Target, a bacterial phasin family protein: MATPNPSEAELAFNNEVLECASYYQISSSAIANMNAPQMQAVGDRLLNSSKQAVSLAQQYQSKEDVESKLSEIKEKQLASLPNSKSLGSLMGKYKVSCKTLLAAPQKRLDYWIMATM

Starting minibinder: MTKEEKYALMFKEIVKKSKKERKKELRKIAKKYSDEDLILMLDVLLKGVYDDGSPYQEEYMEMFFTLWDASIEEAGIPQETLDQAVDDFF

Computed backbone of the complex, before any changes:
């Protein structure tokens, strides 16, 4: 159940989580654009990672607010790419941090609680 | 020079060849190299597919799928092993 007034820490955590959701959606779209059945399982796992991230964010913000924020983040990430096939800059920024975040989301929230005190 | 750097240089030479010659070379590679090296080569090719500055992204994609298929057919690498390696790329 989303909190009625998410804390500064929860909002900061959700921003990072939704950056990961967007990164995984963009990555999954890049895989889908290869039009290769060999890659379907990888694309599906990336979408599942995105869904996992969205579910985490929905613990603190409404579905509507999460969708709005995700759309904003996705627009910014796509605008940062030199073309629709190039992922290098996003991978450099998000690959490791997003894997770490999804493996231990409470540890990352705890970081933001400390950082916003 | 690391193995990764060596294989990247090798693919820079192969990518310049015709589509038919690239396929022939990649199938020879699948017969010659170990499973561990083939998995590293697939990682190197996939980096080329998503390299922001490369003019050869589509050629690297074709080479990646050629080596993928050859790794299964010639080297006998299980598909689930290759799936995991690509999953680890992201």
């Amino acid at each position: 159940m989303a909190t009625p007034n998410p804390s500064e820490a929860e909002l900061a955590f959700n921003n990072e989580v939704l950056e990961c959701a967007s990164y995984y959606q963009i990555s999954s779209s890049a895989i889908a654009n290869m039009n290769a059945p060999q890659m379907q399982a990888v694309g599906d796992r990336l979408l599942n990672s995105s869904k996992q991230a969205v579910s985490l964010a929905q613990q603190y913000q409404s579905k509507e607010d999460v969708e709005s924020k995700l759309s904003e983040i996705k627009e910014k990430q796509l605008a940062s790419l030199p073309n629709s096939k190039s992922l290098g800059s996003l991978m450099g920024k998000y690959k490791v941090s997003c894997k770490t975040l999804l493996a231990a989301p409470q540890k990352r929230l705890d970081y933001w609680i400390m950082a916003t005190m | 020079m690391t193995k990764e750097e060596k294989y990247a240089l090798m693919f820079k030479e192969i990518v310049k060849k015709s589509k038919k010659e690239r396929k022939k070379e990649l199938r020879k590679i699948a017969k010659k190299y170990s499973d561990e090296d083939l998995i590293l080569m697939l990682d190197v090719l996939l980096k080329g597919v998503y390299d922001d500055g490369s003019p050869y992204q589509e050629e690297y994609m074709e080479m990646f799928f050629t080596l993928w298929d050859a790794s299964i057919e010639e080297a006998g690498i299980p598909q689930e092993t290759l799936d995991q390696a690509v999953d680890d790329f992201f």

All structures and changes in binding described here were predicted by computer, not measured in the lab.

The first mutant carried F65Y, in helix 4 of the binder, where Phe65 lay against the target's Met34, Ala36, Gln38 and Met39. Predicted binding was essentially unaffected, and the starting design remained the current lead. Tyr65 kept target Met34 and Ala36 and hydrogen-bonded to the Met34 backbone, but no longer touched Gln38 or Met39. Elsewhere on the binder, Tyr50 gained contacts and Asp52 lost its own, so gains and losses may have cancelled.

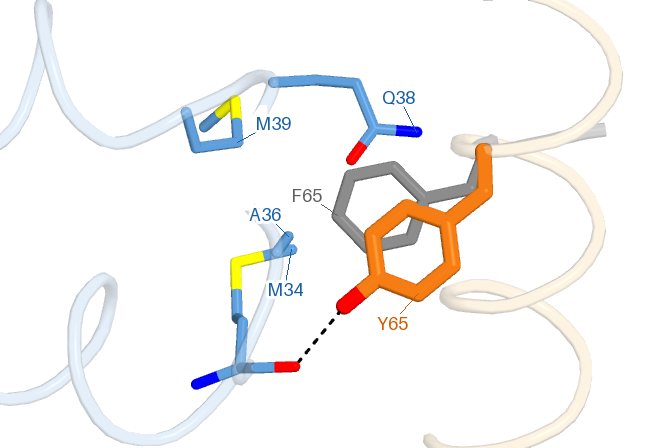
F65Y beside target Met34, Ala36, Gln38 and Met39, with the old side chain in gray, the new one in orange and target residues in blue. Throughout, dashed lines are the polar contacts of just the one model drawn; only those that persist from model to model count as bonds in the text.

Y50H and F90Q were made together. Tyr50, in binder helix 3, touched target Leu87 and made backbone-to-backbone hydrogen bonds with Leu87 and Gly88. The binder's terminal Phe90 sat among target Ser27, Ile31, Val42 and Leu46. The computed consequence for complex formation was a loss, and the pair was dropped. The mutant could not be placed reliably on the target. More polar side chains probably suited these largely hydrophobic surfaces less well, but the two effects could not be separated.

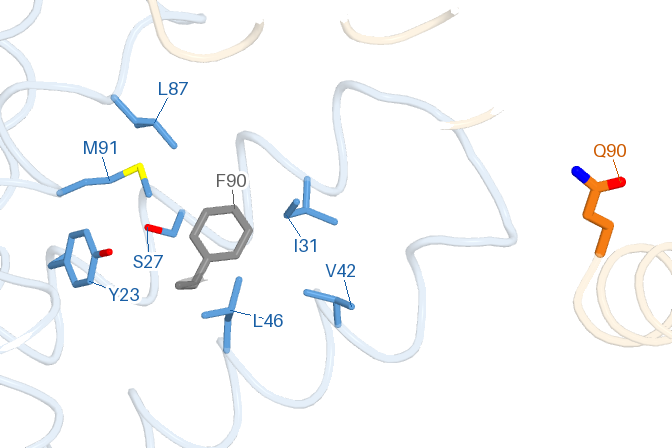
F90Q, with the mutant laid onto the earlier design's pose, among target Tyr23, Ser27, Ile31, Val42, Leu46, Leu87 and Met91.

K23R changed a lysine in binder helix 2 that had no lasting contact with the target. Modelled in complex, the mutant seemed no different as a binder and was not kept. Arg23 also stayed clear of the target, so exchanging one positive side chain for another presumably left the interface little to respond to.

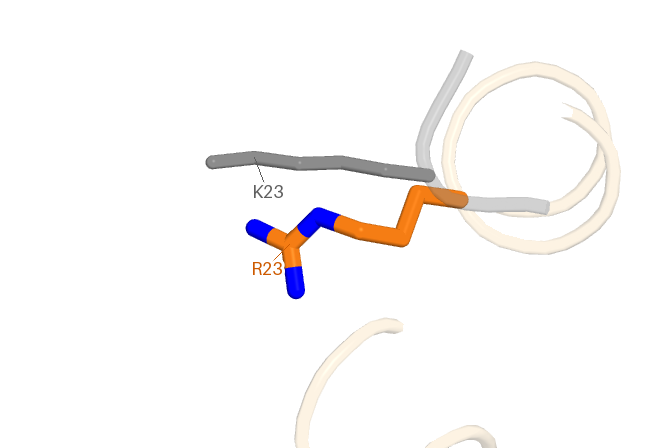
K23R on the binder, with no target residue near enough to be drawn.

M61Q replaced a methionine in binder helix 4 that rested on target Met34. For this mutant the interface was predicted to bind better, and it became the current lead. Gln61, similar in length but ending in a polar amide, rested on the same target methionine. The contacts did not explain the improvement.

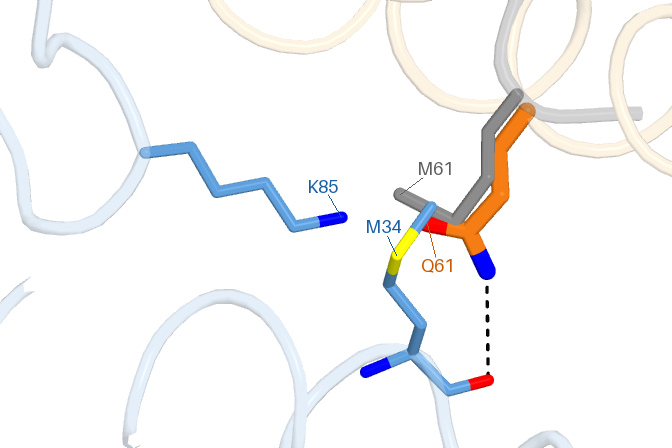
M61Q next to target Met34 and Lys85.

D69F, further along binder helix 4, replaced an aspartate that hydrogen-bonded to target Gln38. The model indicated that it weakened the interface, and Asp69 was retained. No dependable arrangement of the complex emerged, so the new contacts were unknown. A bulky, nonpolar ring may have been a poor neighbor for the target's glutamine amide.

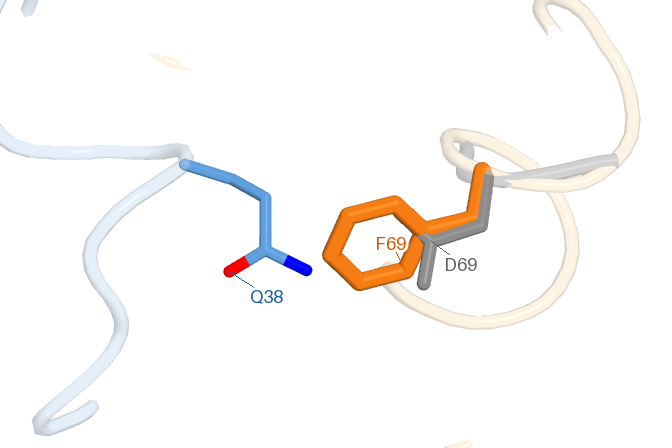
D69F near target Gln38, with the mutant laid onto the earlier design's pose.

F64G removed a ring in binder helix 4 that packed against target Met39. Predicted binding was diminished, and the substitution was discarded. Gly64 made no stable contact, and binder Asp88 lost a backbone hydrogen bond to target Lys95. Glycine has no side chain with which to cover a methionine and also tends to destabilize helices, and either effect could have contributed.

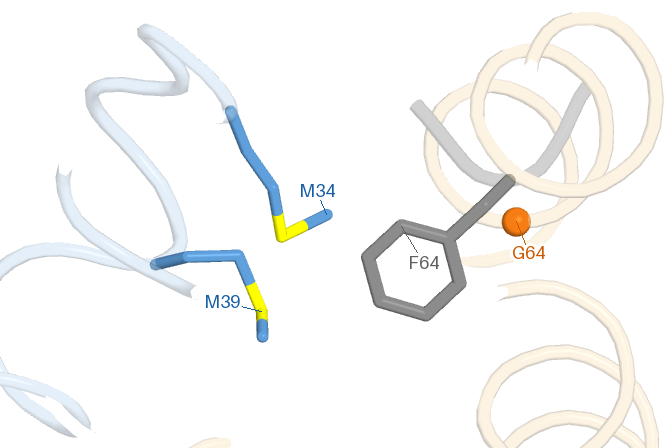
F64G facing target Met34 and Met39.

D52M altered a binder loop where Asp52 lay against target Pro82 and Ser86. It made no appreciable difference to computed complex formation, so the current lead stood. Met52 only grazed target Ser86, while binder Tyr50 gained a backbone-to-backbone hydrogen bond with target Leu87. The aspartate's packing was probably worth little, or the new bond made up for it.

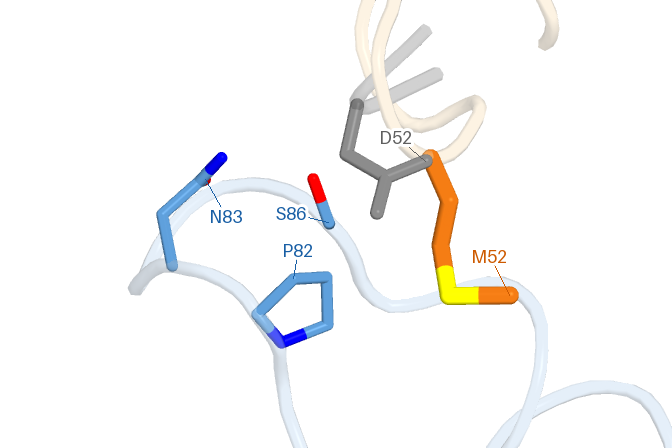
D52M alongside target Pro82, Asn83 and Ser86.

Q61E put a negative charge on binder helix 4, where Gln61 touched target Met34. The modelled mutant appeared to be neither a stronger nor a weaker binder, and Gln61 stayed. Glu61 kept the methionine contact and added a salt bridge to target Lys85. Salt bridges near a protein surface often barely repay the cost of drawing their charges out of water, which may have been the case here.

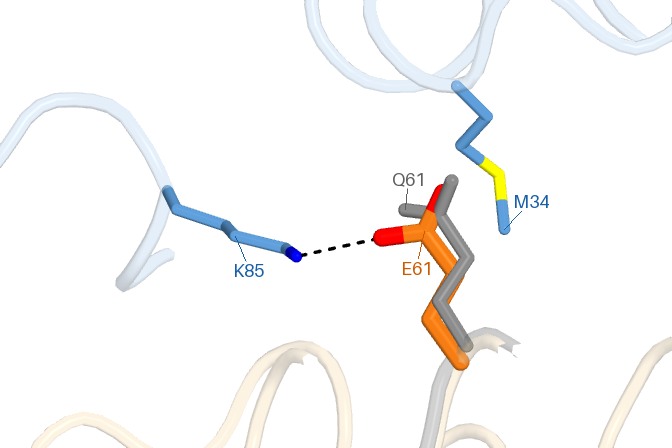
Q61E with target Met34 and Lys85.

Q61V placed a short, branched, nonpolar side chain at the same binder position, opposite target Met34. This interface was expected to bind about as well as the current lead's, and the substitution was not adopted. Val61 still touched Met34. Binder Tyr50 gained a contact with target Met91 as binder Phe89 lost one. Binder Asp88 paired with target Lys99, while binder Lys47 approached the like charge of target Lys95. With glutamine, glutamate and valine faring alike, position 61 seemed tolerant, and methionine's poorer showing remained unexplained.

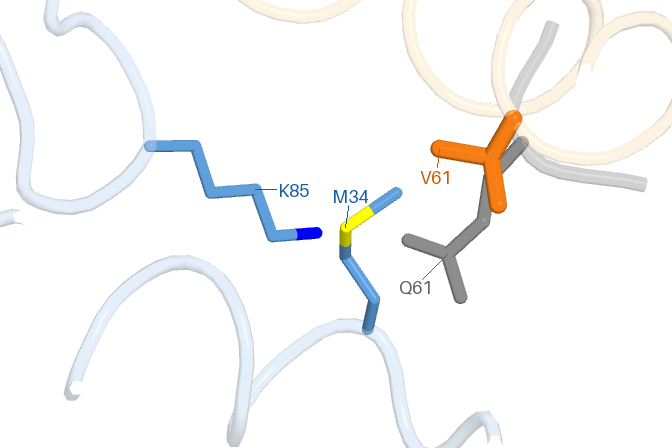
Q61V opposite target Met34 and Lys85.

D87L was made in binder helix 5. Asp87 had packed against target Arg45, formed a salt bridge with it, and made a backbone hydrogen bond to target Lys99. According to the model, the substitution greatly strengthened the interface, and it joined M61Q in the current lead. Leu87 nestled against target Val42, Arg45 and Leu46. Binder Asp83 also reached target Val42 and binder Gln84 hydrogen-bonded to target Arg45, although binder Val86 left target Met39. Covering the hydrophobic patch beside the arginine probably outweighed the salt bridge, especially as the arginine found another polar partner.

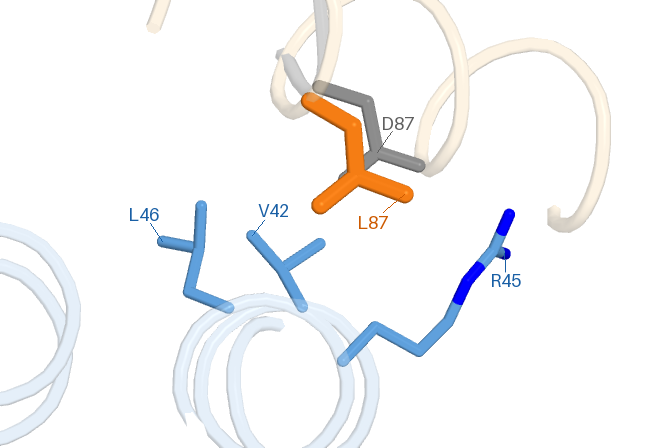
D87L among target Val42, Arg45 and Leu46.

F90M changed the binder's C-terminal residue, which sat against target Ser27, Ile31 and Leu46 and made a backbone hydrogen bond to target Tyr23. Predicted binding was reduced, so Phe90 was kept. Met90 had the same partners, but neighboring binder Phe89 lost target Met91, and polar contacts shifted at binder Tyr50 and Asp88. A broad, rigid ring likely filled this site better than a slim, flexible chain touching the same residues.

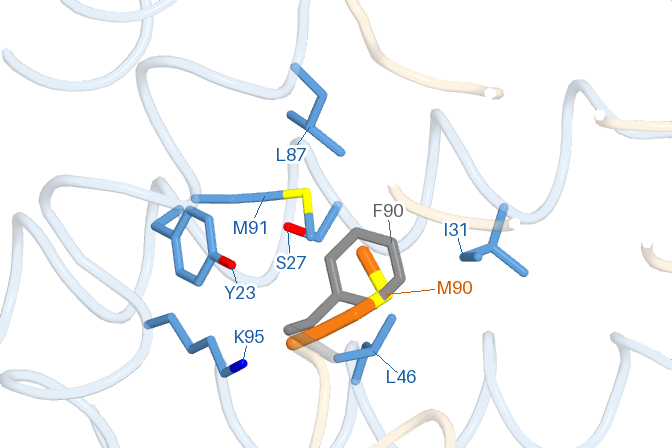
F90M surrounded by target Tyr23, Ser27, Ile31, Leu46, Leu87, Met91 and Lys95.

D51V and D52L replaced adjacent aspartates where binder helix 3 runs into a loop. Asp51 had only brushed target Ser86, whereas Asp52 lay against target Pro82 and Ser86 and hydrogen-bonded to the serine. The predicted result for complex formation was a gain, and both substitutions entered the current lead. Val51 packed against target Gly88 and Met91, while Leu52 had no persistent partner. Binder Tyr50 added contact with target Met34 and a backbone-to-backbone hydrogen bond with target Leu87. The extra nonpolar packing was a plausible cause, but neither substitution was tested alone.

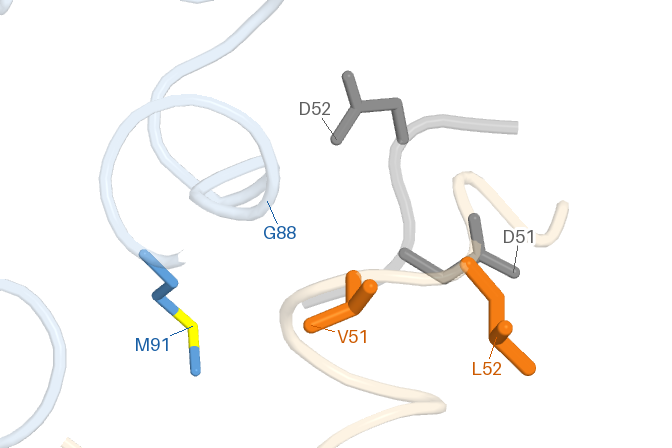
D51V and D52L near target Gly88 and Met91, with the old binder laid onto the new pose.

D88P changed a residue in binder helix 5 that made backbone hydrogen bonds to target Lys95 and Lys99. In the modelled complex the mutant appeared to be a much weaker binder, and it was set aside. Pro88 scarcely reached either lysine. The contacts of binder Gln84 with target Arg45, binder Leu87 with target Val42 and binder Val51 with target Gly88 also disappeared. Proline lacks the amide hydrogen that a helix relies on, so it probably distorted this segment and displaced its neighbors.

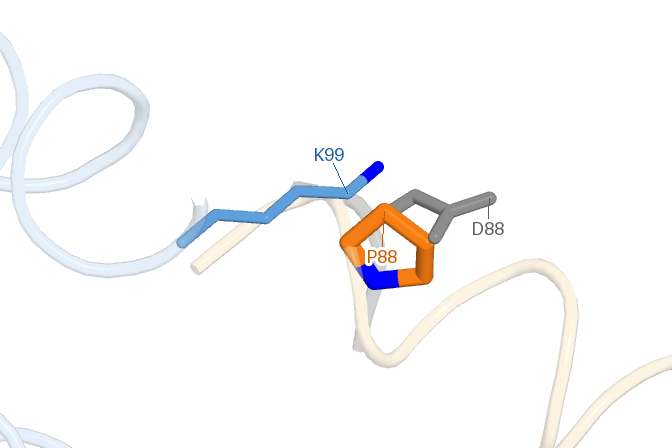
D88P beside target Lys99.

Q84F replaced the glutamine in binder helix 5 that hydrogen-bonded to target Arg45. The resulting interface was predicted to bind far worse, and Gln84 was retained. Phe84 lay against the arginine, but the salt bridge from binder Glu80 to that residue was lost. Binder Asp83 also left target Val42, and binder Val51 left target Met91. New contacts with target Met39, Lys85 and Lys99 evidently did not compensate. The arginine's charged tip seemed to need polar partners, even though leucine had suited the patch beside it.

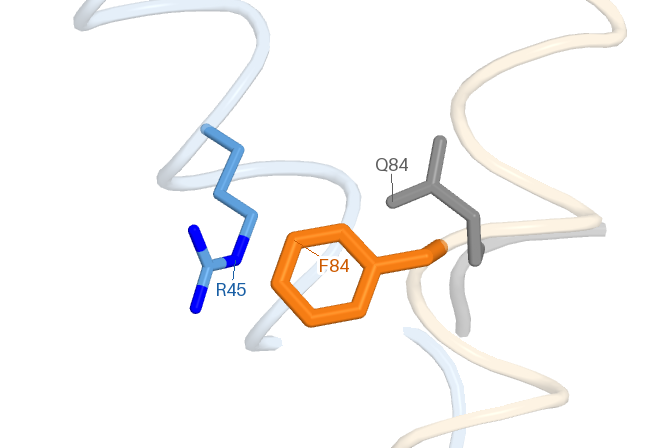
Q84F next to target Arg45.

D69Q put a longer, neutral side chain in place of the aspartate in binder helix 4 that hydrogen-bonded to target Gln38. The model left the strength of the interface about where it was, and the current lead did not change. Gln69 held no regular contact with the target, and binder Tyr50 lost target Met34. The hydrogen bond therefore looked dispensable, suggesting that the earlier result with D69F owed more to the added ring than to the missing aspartate.

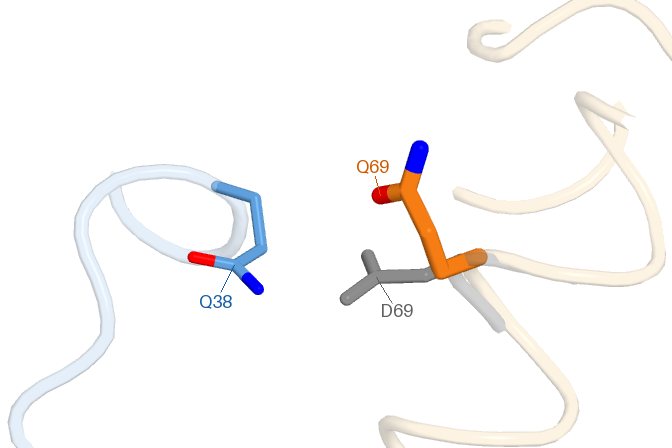
D69Q facing target Gln38.

F65W and E80D were combined in one mutant. Phe65, in binder helix 4, contacted target Met34, Ala36, Gln38 and Met39, and Glu80, in binder helix 5, formed a salt bridge with target Arg45. Computed binding was sharply diminished, and neither substitution was kept. Trp65 touched the same residues, but binder Phe64, Trp68 and Tyr50 lost target Met39, Gln38 and Met34, respectively, while binder Val86 picked up Met39. Asp80 no longer engaged the target. The larger ring may have crowded its neighbors and the shorter acid may have fallen short of the arginine, though the share of each was unknown.

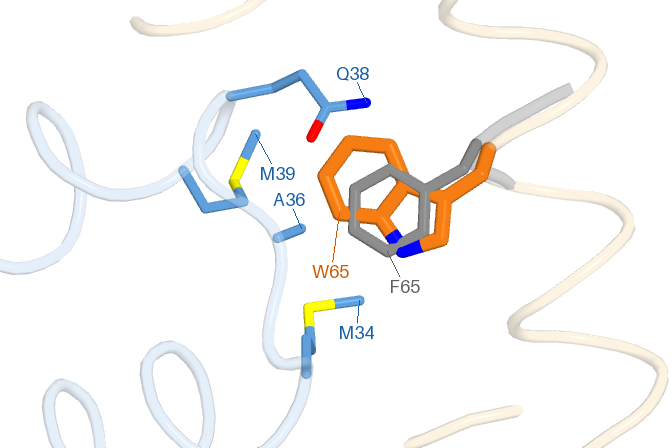
F65W against target Met34, Ala36, Gln38 and Met39.

Y50S and W68S exchanged two of the binder's aromatic residues for serine. Tyr50, in helix 3, lay against target Ala30, Met34 and Leu87 and hydrogen-bonded to the backbones of Ala30 and Leu87. Trp68, in helix 4, covered target Gln38 and Met39. The predicted effect on complex formation was a large loss, and the pair was rejected. Ser50 kept only the backbone bond to target Leu87, and Ser68 made no lasting contact. Binder Val51 and Asp69 lost their partners too, although binder Val86 reached target Met39. Loss of aromatic packing was the likely cause, but it could not be assigned to either position alone.

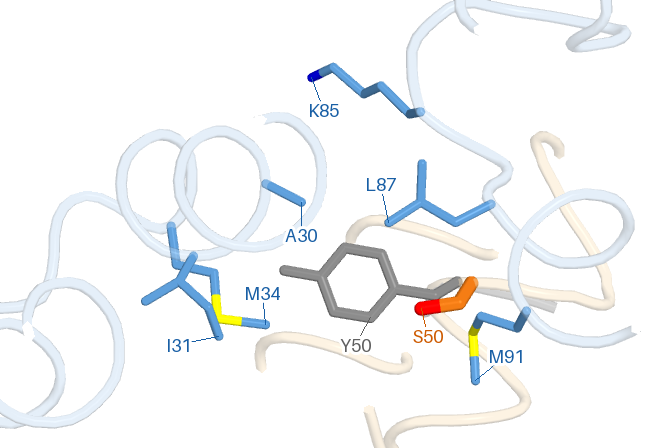
Y50S among target Ala30, Ile31, Met34, Lys85, Leu87 and Met91.

The best design overall carried D51V, D52L, M61Q and D87L. It was predicted to bind far better than the starting design, and its interface was modelled with confidence.

Final sequence: MTKEEKYALMFKEIVKKSKKERKKELRKIAKKYSDEDLILMLDVLLKGVYVLGSPYQEEYQEMFFTLWDASIEEAGIPQETLDQAVLDFF

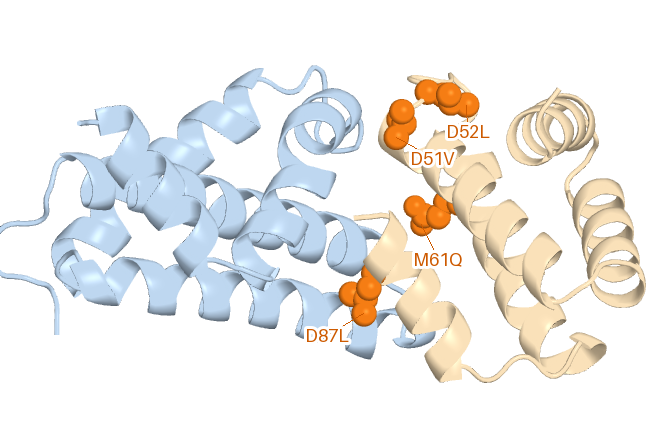
The whole final complex, with the target in pale blue, the binder in pale orange and the side chains introduced by D51V, D52L, M61Q and D87L as orange spheres.

Taken together, the predictions favored a binder that covered the target's hydrophobic patches and gave its Arg45 polar partners. The clearest gain came from leucine in place of aspartate at binder position 87, against target Val42, Arg45 and Leu46. Phenylalanine was preferred to methionine at binder position 90, by target Ile31 and Leu46, and to glycine at position 64, on target Met39. On the evidence of paired substitutions, the predictions also favored binder Tyr50 and Trp68 around target Met34 and Met39, and binder Val51, alongside Leu52, facing target Gly88 and Met91. Target Arg45 was best served by binder Gln84 and possibly Glu80.

There was latitude at binder position 65 (phenylalanine or tyrosine), position 61 (glutamine, glutamate or valine) and position 69 (aspartate or glutamine). The predictions argued against shrinking the interface aromatics, placing phenylalanine at the binder's polar positions 69 and 84, combining F65W with E80D, and putting proline at position 88, where the binder made backbone hydrogen bonds to target Lys95 and Lys99.